Editing a minibinder against a Bacillaceae ribonucleotide reductase stimulatory protein

The binder covers a mixed surface of loops and helices on the ribonucleotide reductase stimulatory protein from Bacillaceae. A phenylalanine, an isoleucine and a tryptophan form a nonpolar patch, and a more polar stretch carries arginines and a lysine. All structures and outcomes here are computed predictions, and none has been tested experimentally.

Target sequence: MKILFDSRTGNVKRFTEKLPFECEQITESSCVDEPYVLLTYTTGFGDLSPRTRQFLESNHRWLVAVAASGNRIWGDRFARSADLIATMYHVPILHKFELSGTATDVAHFIQEVHSIDNTNAKLSTKVGSA

Starting 85-residue minibinder: SIEEKIFKILDNLLKQVDEIEKSGENPAEKIKAISKAFAKLYFKYEKTMSPKLYAKMPKTLERIDDYASEVDAAQEAEEKKNGNQ

A model of the two together, with the target as the first chain:
């Protein structure tokens, strides 16, 4: 599974560095034509980063799932960027974590990605050629 | 006015971040307290903020979050040095 991320302060970047996946940071010119998971952060008062918003406007077709970093002091707005993306693009939220995440957060995210890969493998087998 | 008080509180939070960064004393505990104080202020006045105040709040939060992330990175680096197994 392709893993893309957006990071401003390094929290999400440090989370990805703990993963056993090759992770790529999105840029203004990023273009994706294969299934991917997006890791992002939450700005200000529970909003998408401008880079994440712009990227998804052009690249949401292949988005499979989302996860987001936040801070639990925000209560109902904790990692709300994931909720916004899930609502806008009808994808599942794999995980919400604080800052750069704990070992438990990393393990949970890995497990969720493997679950998606297993489901995609089953769908490809059942559909056959196309 | 209430708005002037809120601006003074925001400026004081920014000063506290600067002081913690300079002193290095208990940065994780102190930045968490500052983040909590900011969140309480935001939730108390969210629905009554003027456009000027609403423009100031994201910039203040950005400074707090930048330092919080820096502190988190430093703690993670220290933990790796002491417990890299």
């Amino acid at each position: 599974m392709k893993i893309l991320f957006d990071s401003r302060t390094g929290n999400v970047k440090r989370f990805t560095e703990k993963l056993p996946f090759e992770c790529e940071q999105i840029t203004e010119s990023s273009c994706v034509d294969e299934p991917y998971v997006l890791l992002t952060y939450t700005t200000g008062f529970g909003d998408l980063s401008p880079r994440t918003r712009q990227f998804l406007e052009s690249n949401h077709r292949w988005l499979v799932a989302v996860a987001a970093s936040g801070n639990r002091i925000w209560g109902d707005r904790f990692a709300r960027s994931a909720d916004l993306i899930a609502t806008m693009y009808h994808v599942p939220i794999l995980h919400k974590f604080e800052l750069s995440g704990t070992a438990t957060d990393v393990a949970h995210f890995i497990q969720e990605v493997h679950s998606i890969d297993n489901t995609n493998a089953k769908l490809s087998t059942k559909v056959g050629s196309a | 006015s209430i708005e002037e008080k809120i601006f003074k509180i925001l400026d004081n939070l920014l000063k506290q971040v600067d002081e913690i960064e300079k002193s290095g004393e208990n940065p994780a505990e102190k930045i968490k307290a500052i983040s909590k104080a900011f969140a309480k202020l935001y939730f108390k006045y969210e629905k009554t903020m003027s456009p000027k105040l609403y423009a100031k709040m994201p910039k203040t939060l950005e400074r707090i979050d930048d330092y919080a992330s820096e502190v988190d990175a430093a703690q993670e680096a220290e933990e790796k040095k002491n417990g890299n197994q």

At the start, the binder's helix 2 lies against target Phe45, Ile73 and Trp74, and its loop residue Glu46 pairs with target Arg77. Its helix 3 runs from target Phe45 past Arg8, Thr9 and Asn11 to Arg14, Lys18, Leu99 and Ser100. Each variant is made from and compared with the baseline, the best design so far.

1. Y42F with P58A is predicted to be beneficial. In binder helix 2, Phe42 stays against target Phe45 and Trp74 but lacks the tyrosine's hydrogen bond to target Arg77. In helix 3, Ala58 touches target Phe45 as the proline does, and binder Tyr54 joins it. Alanine may suit the helix better, though neither edit is isolated. Both enter the baseline.

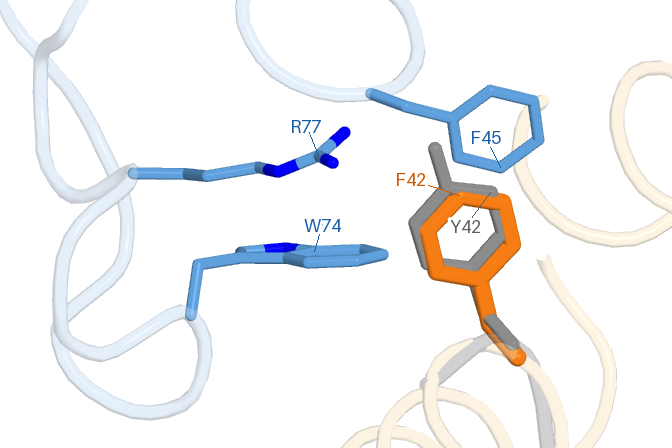
Y42F beside target Phe45, Trp74 and Arg77, with the old side chain gray, the new one orange and target residues blue. Dashes in these pictures mark polar contacts in a single prediction; the description keeps to bonds found in a majority of the models.

2. A39M with F42Y is expected to hurt. In helix 2, Met39 adds target Ile73 to alanine's contact with Trp74, and binder Ser35 also meets Ile73. Tyr42 keeps the aromatic contacts without recovering the bond to target Arg77. The added contacts do not explain the decline, and the baseline stands.

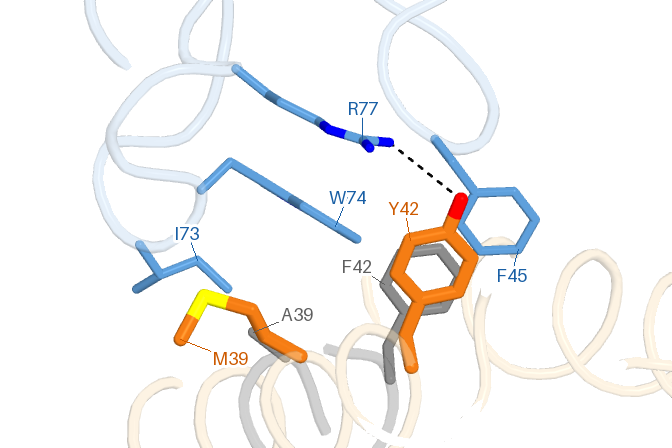
F42Y and A39M with target Phe45, Ile73, Trp74 and Arg77.

3. Together, E19A, M57F and S69D are predicted to be strongly deleterious. Binder position 19, in helix 1, has no lasting contact either way, and position 57 only grazes target Phe45. Asp69 loses serine's hydrogen bond to target Thr9, keeps the one to Asn11, and meets Arg14 through a salt bridge instead of a backbone hydrogen bond. These shifts identify no clear cause, and none of the edits is kept.

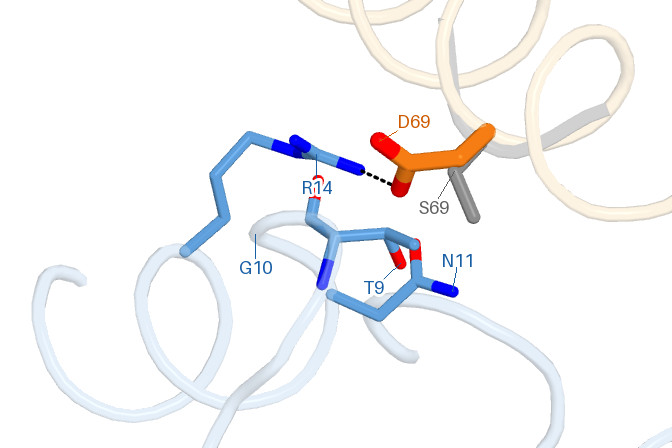
S69D among target Thr9, Gly10, Asn11 and Arg14.

4. The variant with F42Y, S69T and D72S is predicted to be severely damaging. In helix 3, Thr69 still bonds to target Asn11 but no longer to Thr9 or Arg14. Ser72 holds target Ser100 while giving up aspartate's salt bridge to Arg14 and its contact with Leu99. Tyr42 keeps the same partners. The losses plausibly outweigh new contacts from binder Ser35 and Glu76, and the variant is dropped.

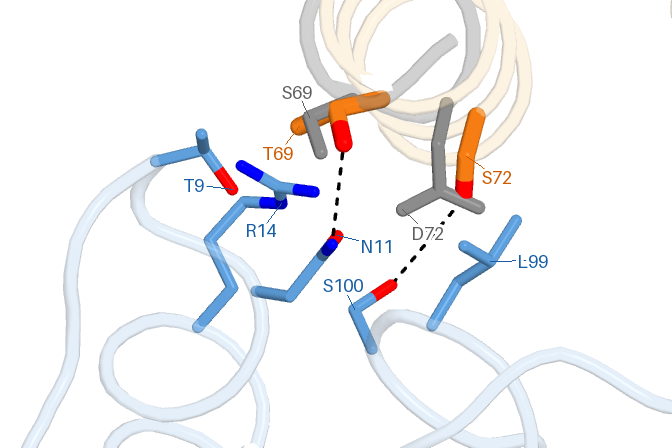
S69T and D72S with target Thr9, Asn11, Arg14, Leu99 and Ser100.

5. L61Q, A68F and D72H, all in helix 3, are predicted to be advantageous as a set. Phe68 reaches target Ile73 and Leu99, where alanine makes no stable contact. Gln61 keeps leucine's place against target Gly44, Phe45 and Trp74, and His72 retains target Leu99 and Ser100 without the Arg14 salt bridge. Binder Ser69 and Ala73 also release Arg14, while binder Asp65 pairs with target Arg8 and binder Glu76 bonds to Ser100. Nonpolar burial by the new ring may contribute. All three edits are carried forward.

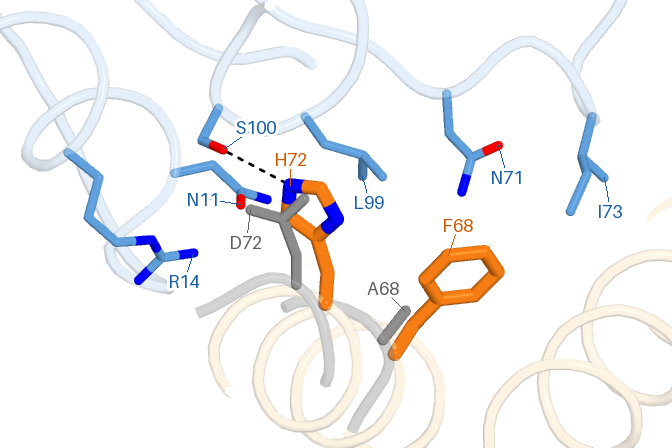
D72H and A68F with target Asn11, Arg14, Asn71, Ile73, Leu99 and Ser100.

6. A58I with D65T is predicted to be deleterious. Ile58 contacts target Phe45, as alanine already does. The uncharged Thr65 only brushes target Arg8, and the salt bridges to that arginine from binder positions 65 and 62 both disappear. Losing them with nothing in return may be the cost. The baseline is unchanged.

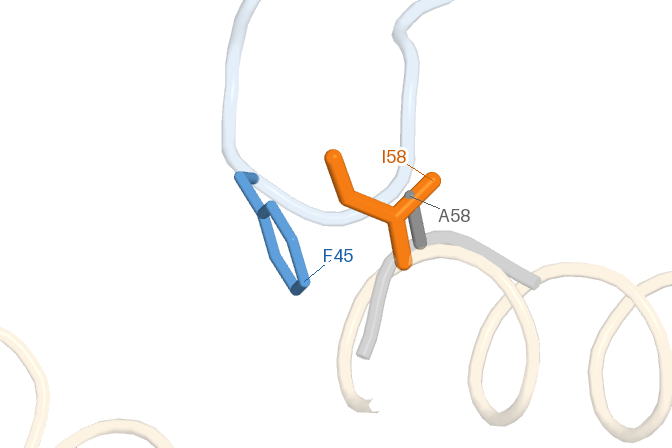
A58I next to target Phe45.

7. Combining K36R, E62Q and H72D is expected to hurt. Arg36 rests on target Ile73 like the lysine, while Gln62 stays beside target Arg8 without a charge to pair with it. Asp72 regains the salt bridge to target Arg14, but binder Glu76 loses its bond to target Ser100. The recovered pair apparently fails to cover the losses, and the edits are discarded.

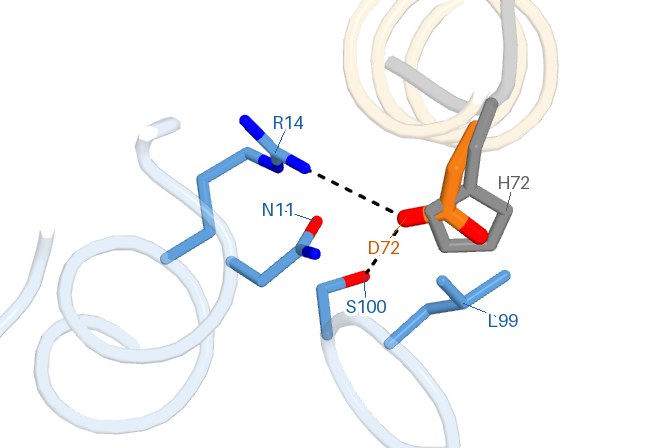
H72D with target Asn11, Arg14, Leu99 and Ser100.

8. K32V, A58I and D66K are predicted to be highly damaging together. Lys66 replaces an acid paired with target Arg8 and only skims Thr9, and binder Glu62 loses its Arg8 bridge too. Val32 gives up a marginal contact with target Ile73, Ile58 stays on target Phase45, and binder Phe42 leaves target Trp74. Repulsion between the new lysine and Arg8 is a likely contributor. The baseline holds.

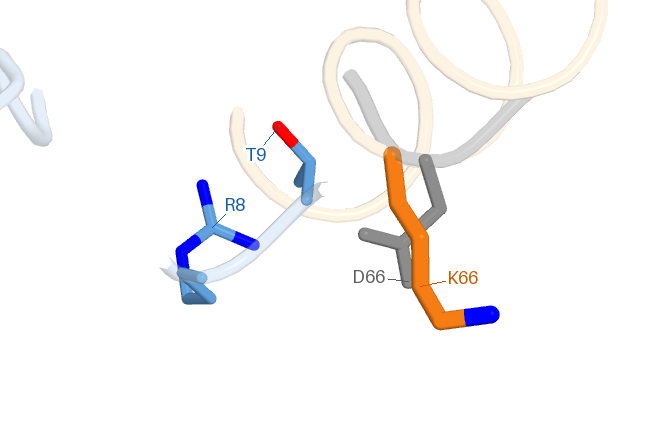
D66K near target Arg8 and Thr9.

9. Y54K with E62D is predicted to be damaging. Lys54 hardly reaches target Phe45, against which the tyrosine ring sits, although binder Met57 moves into contact. The shorter Asp62 still pairs with target Arg8, but binder Asp65 no longer does. Either the thinner aromatic cover or the lost pair could matter, and neither edit is retained.

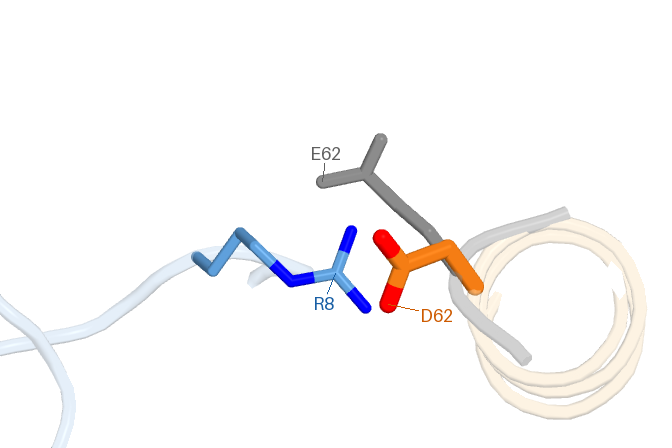
E62D beside target Arg8.

10. E46M with E76K is expected to hurt greatly. In the baseline, binder Glu46 pairs with target Arg77, and binder Glu76 engages target Arg14, Lys18 and Ser100. The variant cannot be placed reliably on the target, so its contacts are unknown. Removing both acids and bringing a lysine toward two positive residues probably spoils the charge match. The variant is set aside.

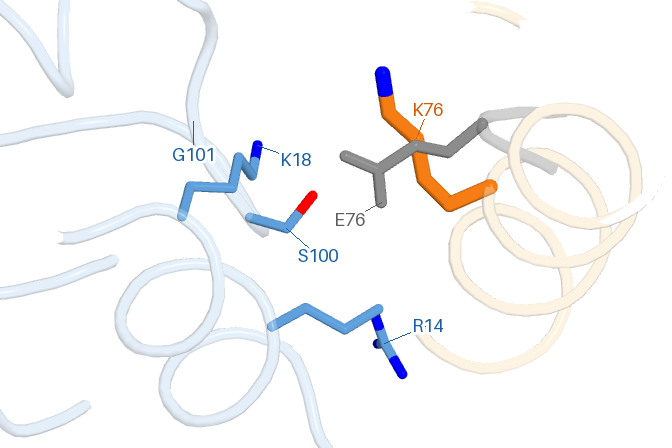
E76K with target Arg14, Lys18, Ser100 and Gly101.

11. S35Y with F68S is predicted to be neutral. Ser68 gives up the ring's contacts with target Ile73 and Leu99, and binder Ser69 loses its bond to target Asn11. From helix 2, however, Tyr35 covers target Ile73 and Trp74, where serine only grazes Ile73. One ring may be compensating for the other. The baseline stays as it is.

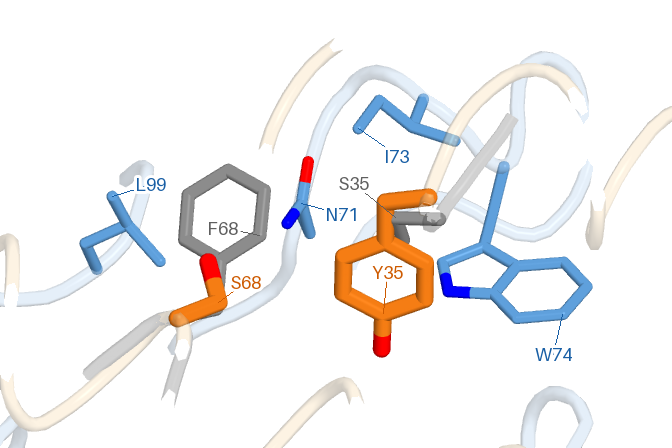
S35Y and F68S around target Asn71, Ile73, Trp74 and Leu99.

12. The combination of Y54F, M57L and E76D is predicted to be strongly deleterious. Binder positions 54 and 57 keep their respective close and marginal contacts with target Phe45. Asp76 still bonds to target Ser100 but loses the salt bridges to Arg14 and Lys18. Aspartate is one methylene shorter than glutamate, which suggests that reach matters here as well as charge. Nothing is carried forward.

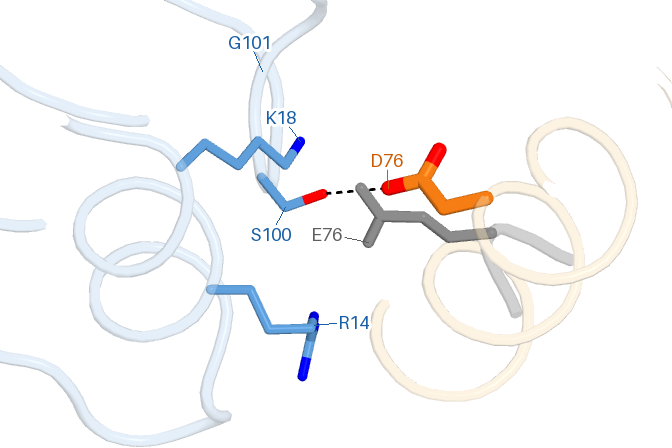
E76D with target Arg14, Lys18, Ser100 and Gly101.

13. F42Y, M57F and Q61G together are expected to hurt badly. Lacking a side chain, Gly61 leaves target Gly44, Phe45 and Trp74. Phe57 now settles against Phe45 and Tyr42 keeps its partners, but binder Lys36 loses target Ile73, and binder Glu62 and Asp65 both lose their bridges to target Arg8. Glycine may open a cavity and loosen helix 3. The baseline remains.

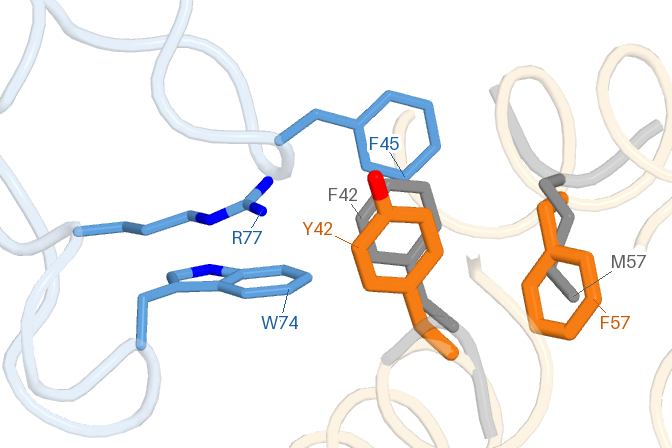
F42Y and M57F with target Phe45, Trp74 and Arg77.

14. D65F with S69D is predicted to be highly advantageous. Phe65 trades the salt bridge to target Arg8 for contact with target Asn71, Ile73 and Trp74. Asp69 keeps serine's hydrogen bonds to target Thr9 and Asn11. Burial of the ring is an attractive explanation, especially as S69D also appears in the unfavorable variant 3, but neither edit is tested alone. Both join the baseline.

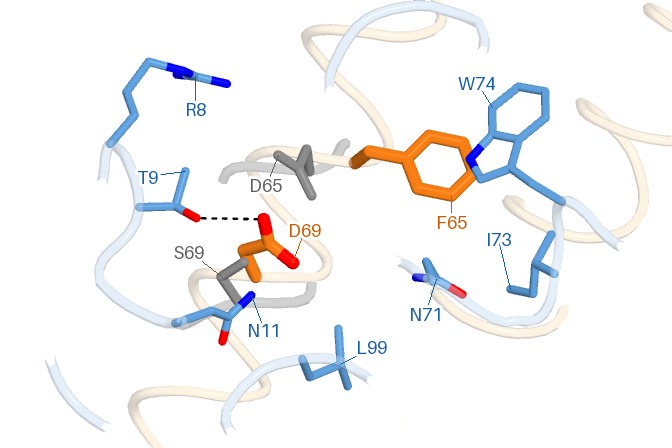
S69D and D65F with target Arg8, Thr9, Asn11, Asn71, Ile73 and Trp74.

15. L14E with Y45H is predicted to be tolerated, with no clear gain or loss. These binder positions, in helices 1 and 2 respectively, make no persistent contact with the target before or after, which fits the outcome. The edits are not adopted.

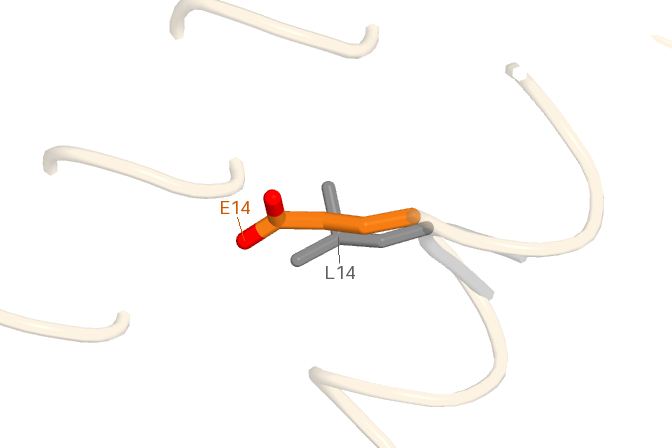
L14E on the binder, with no target residue near enough to be drawn.

16. D69Y with E76D is predicted to be deleterious. Tyr69 lies against target Thr9 and Leu99 but forfeits the hydrogen bonds to Thr9 and Asn11. Asp76 keeps target Arg14 and Ser100 yet again misses Lys18, and binder Phe65 slips off target Asn71. The added bulk seems a poor exchange for these polar contacts, and the baseline stands.

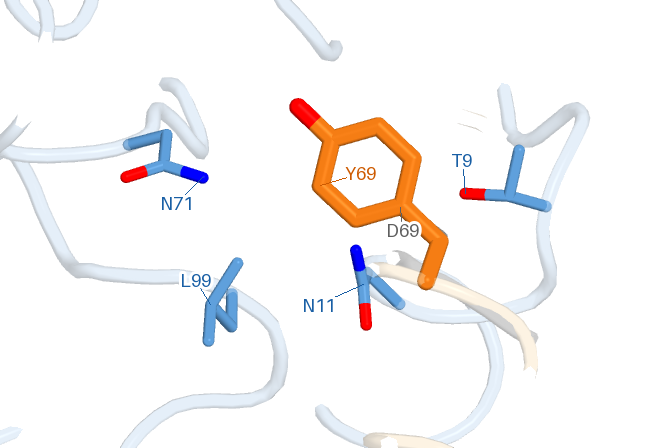
D69Y among target Thr9, Asn11, Asn71 and Leu99.

17. Y54F with F68D is expected to hurt. Phe54 preserves the contact with target Phe45. Asp68 only skirts target Asn71 and Ile73, whereas the ring it replaces covers Ile73 and Leu99. A carboxylate probably suits this nonpolar spot poorly, and unlike variant 11, this one adds no ring elsewhere. It is dropped.

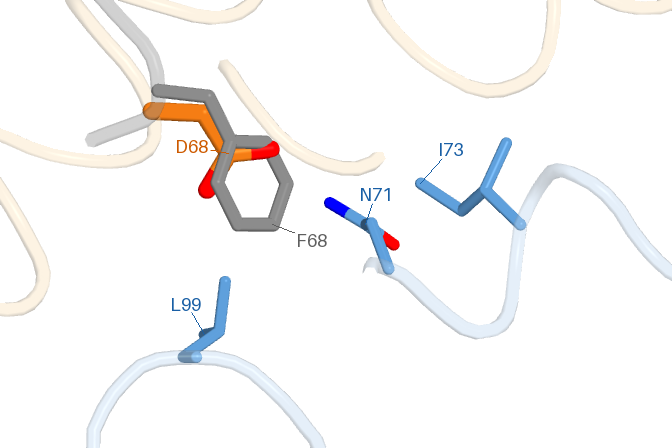
F68D near target Asn71, Ile73 and Leu99.

18. F38E, A39E and E76S are predicted to be severely damaging in combination. In the baseline, binder Phe38 meets target Phe45 and Trp74, and binder Ala39 meets Trp74. No dependable arrangement of the complex emerges for the variant, so any explanation rests on the old contacts. Two acids would face a nonpolar patch, and Ser76 cannot form salt bridges with target Arg14 and Lys18. The baseline is kept.

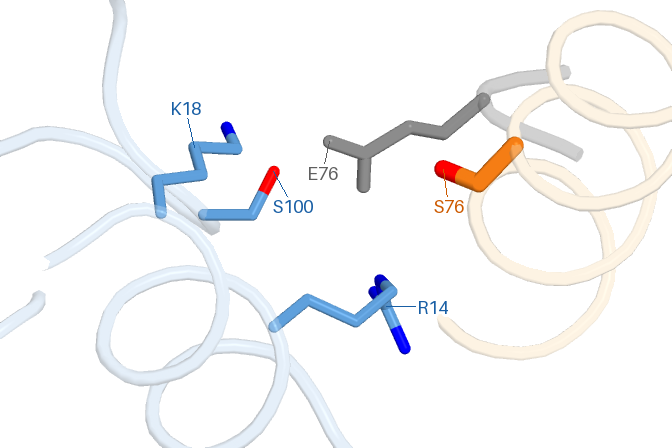
E76S with target Arg14, Lys18 and Ser100, with the variant laid onto the earlier design's pose.

The best design overall is variant 14, which carries Y42F, P58A, L61Q, D65F, A68F, S69D and D72H. Together these edits are predicted to be strongly beneficial relative to the start, and the interface is modelled with confidence.

Final sequence: SIEEKIFKILDNLLKQVDEIEKSGENPAEKIKAISKAFAKLFFKYEKTMSPKLYAKMAKTQERIFDYFDEVHAAQEAEEKKNGNQ

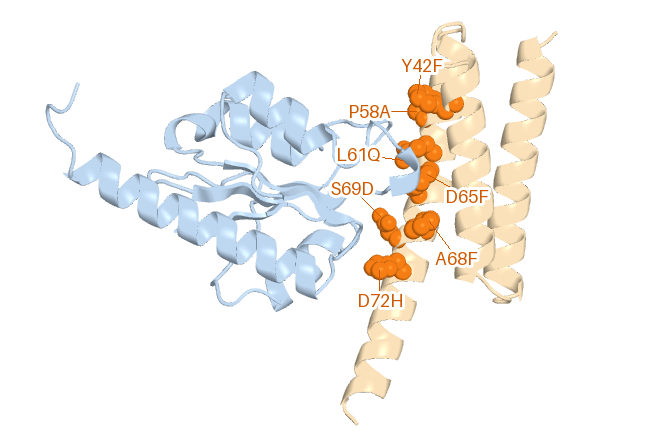
The whole final complex, with the target pale blue, the binder pale orange and the side chains that differ from the start as orange spheres.

Against this target, the predictions favor broad, largely aromatic cover of the nonpolar surface, although edits come in groups and single-position preferences are inferred. Binder Phe38, Phe42, Phe43 and Tyr54 surround the target's Phe45 and Trp74 pair, with alanine sufficient at 39 and 58. Binder Phe65 and Phe68 extend the cover over target Asn71, Ile73 and Leu99. Position 61 appears to need a space-filling side chain, and glutamine there also bonds to the backbone of target Gly44 in the final model.

Around that core, the predictions favor acids facing the target's positive residues: binder Glu46 for Arg77, Asp66 for Arg8, and a full-length Glu76 for both Arg14 and Lys18. A small hydrogen-bonding residue at binder position 69 suits target Thr9 and Asn11, and histidine at 72 suits target Leu99 and Ser100. Not every salt bridge is needed, since the favored design gives up those at 65 and 72. The changes to avoid, on these predictions, are lysine at 66 or 76, a shorter side chain at 76, glycine at 61, and charged residues at 38, 39, 54 or 68, where the binder meets nonpolar surface.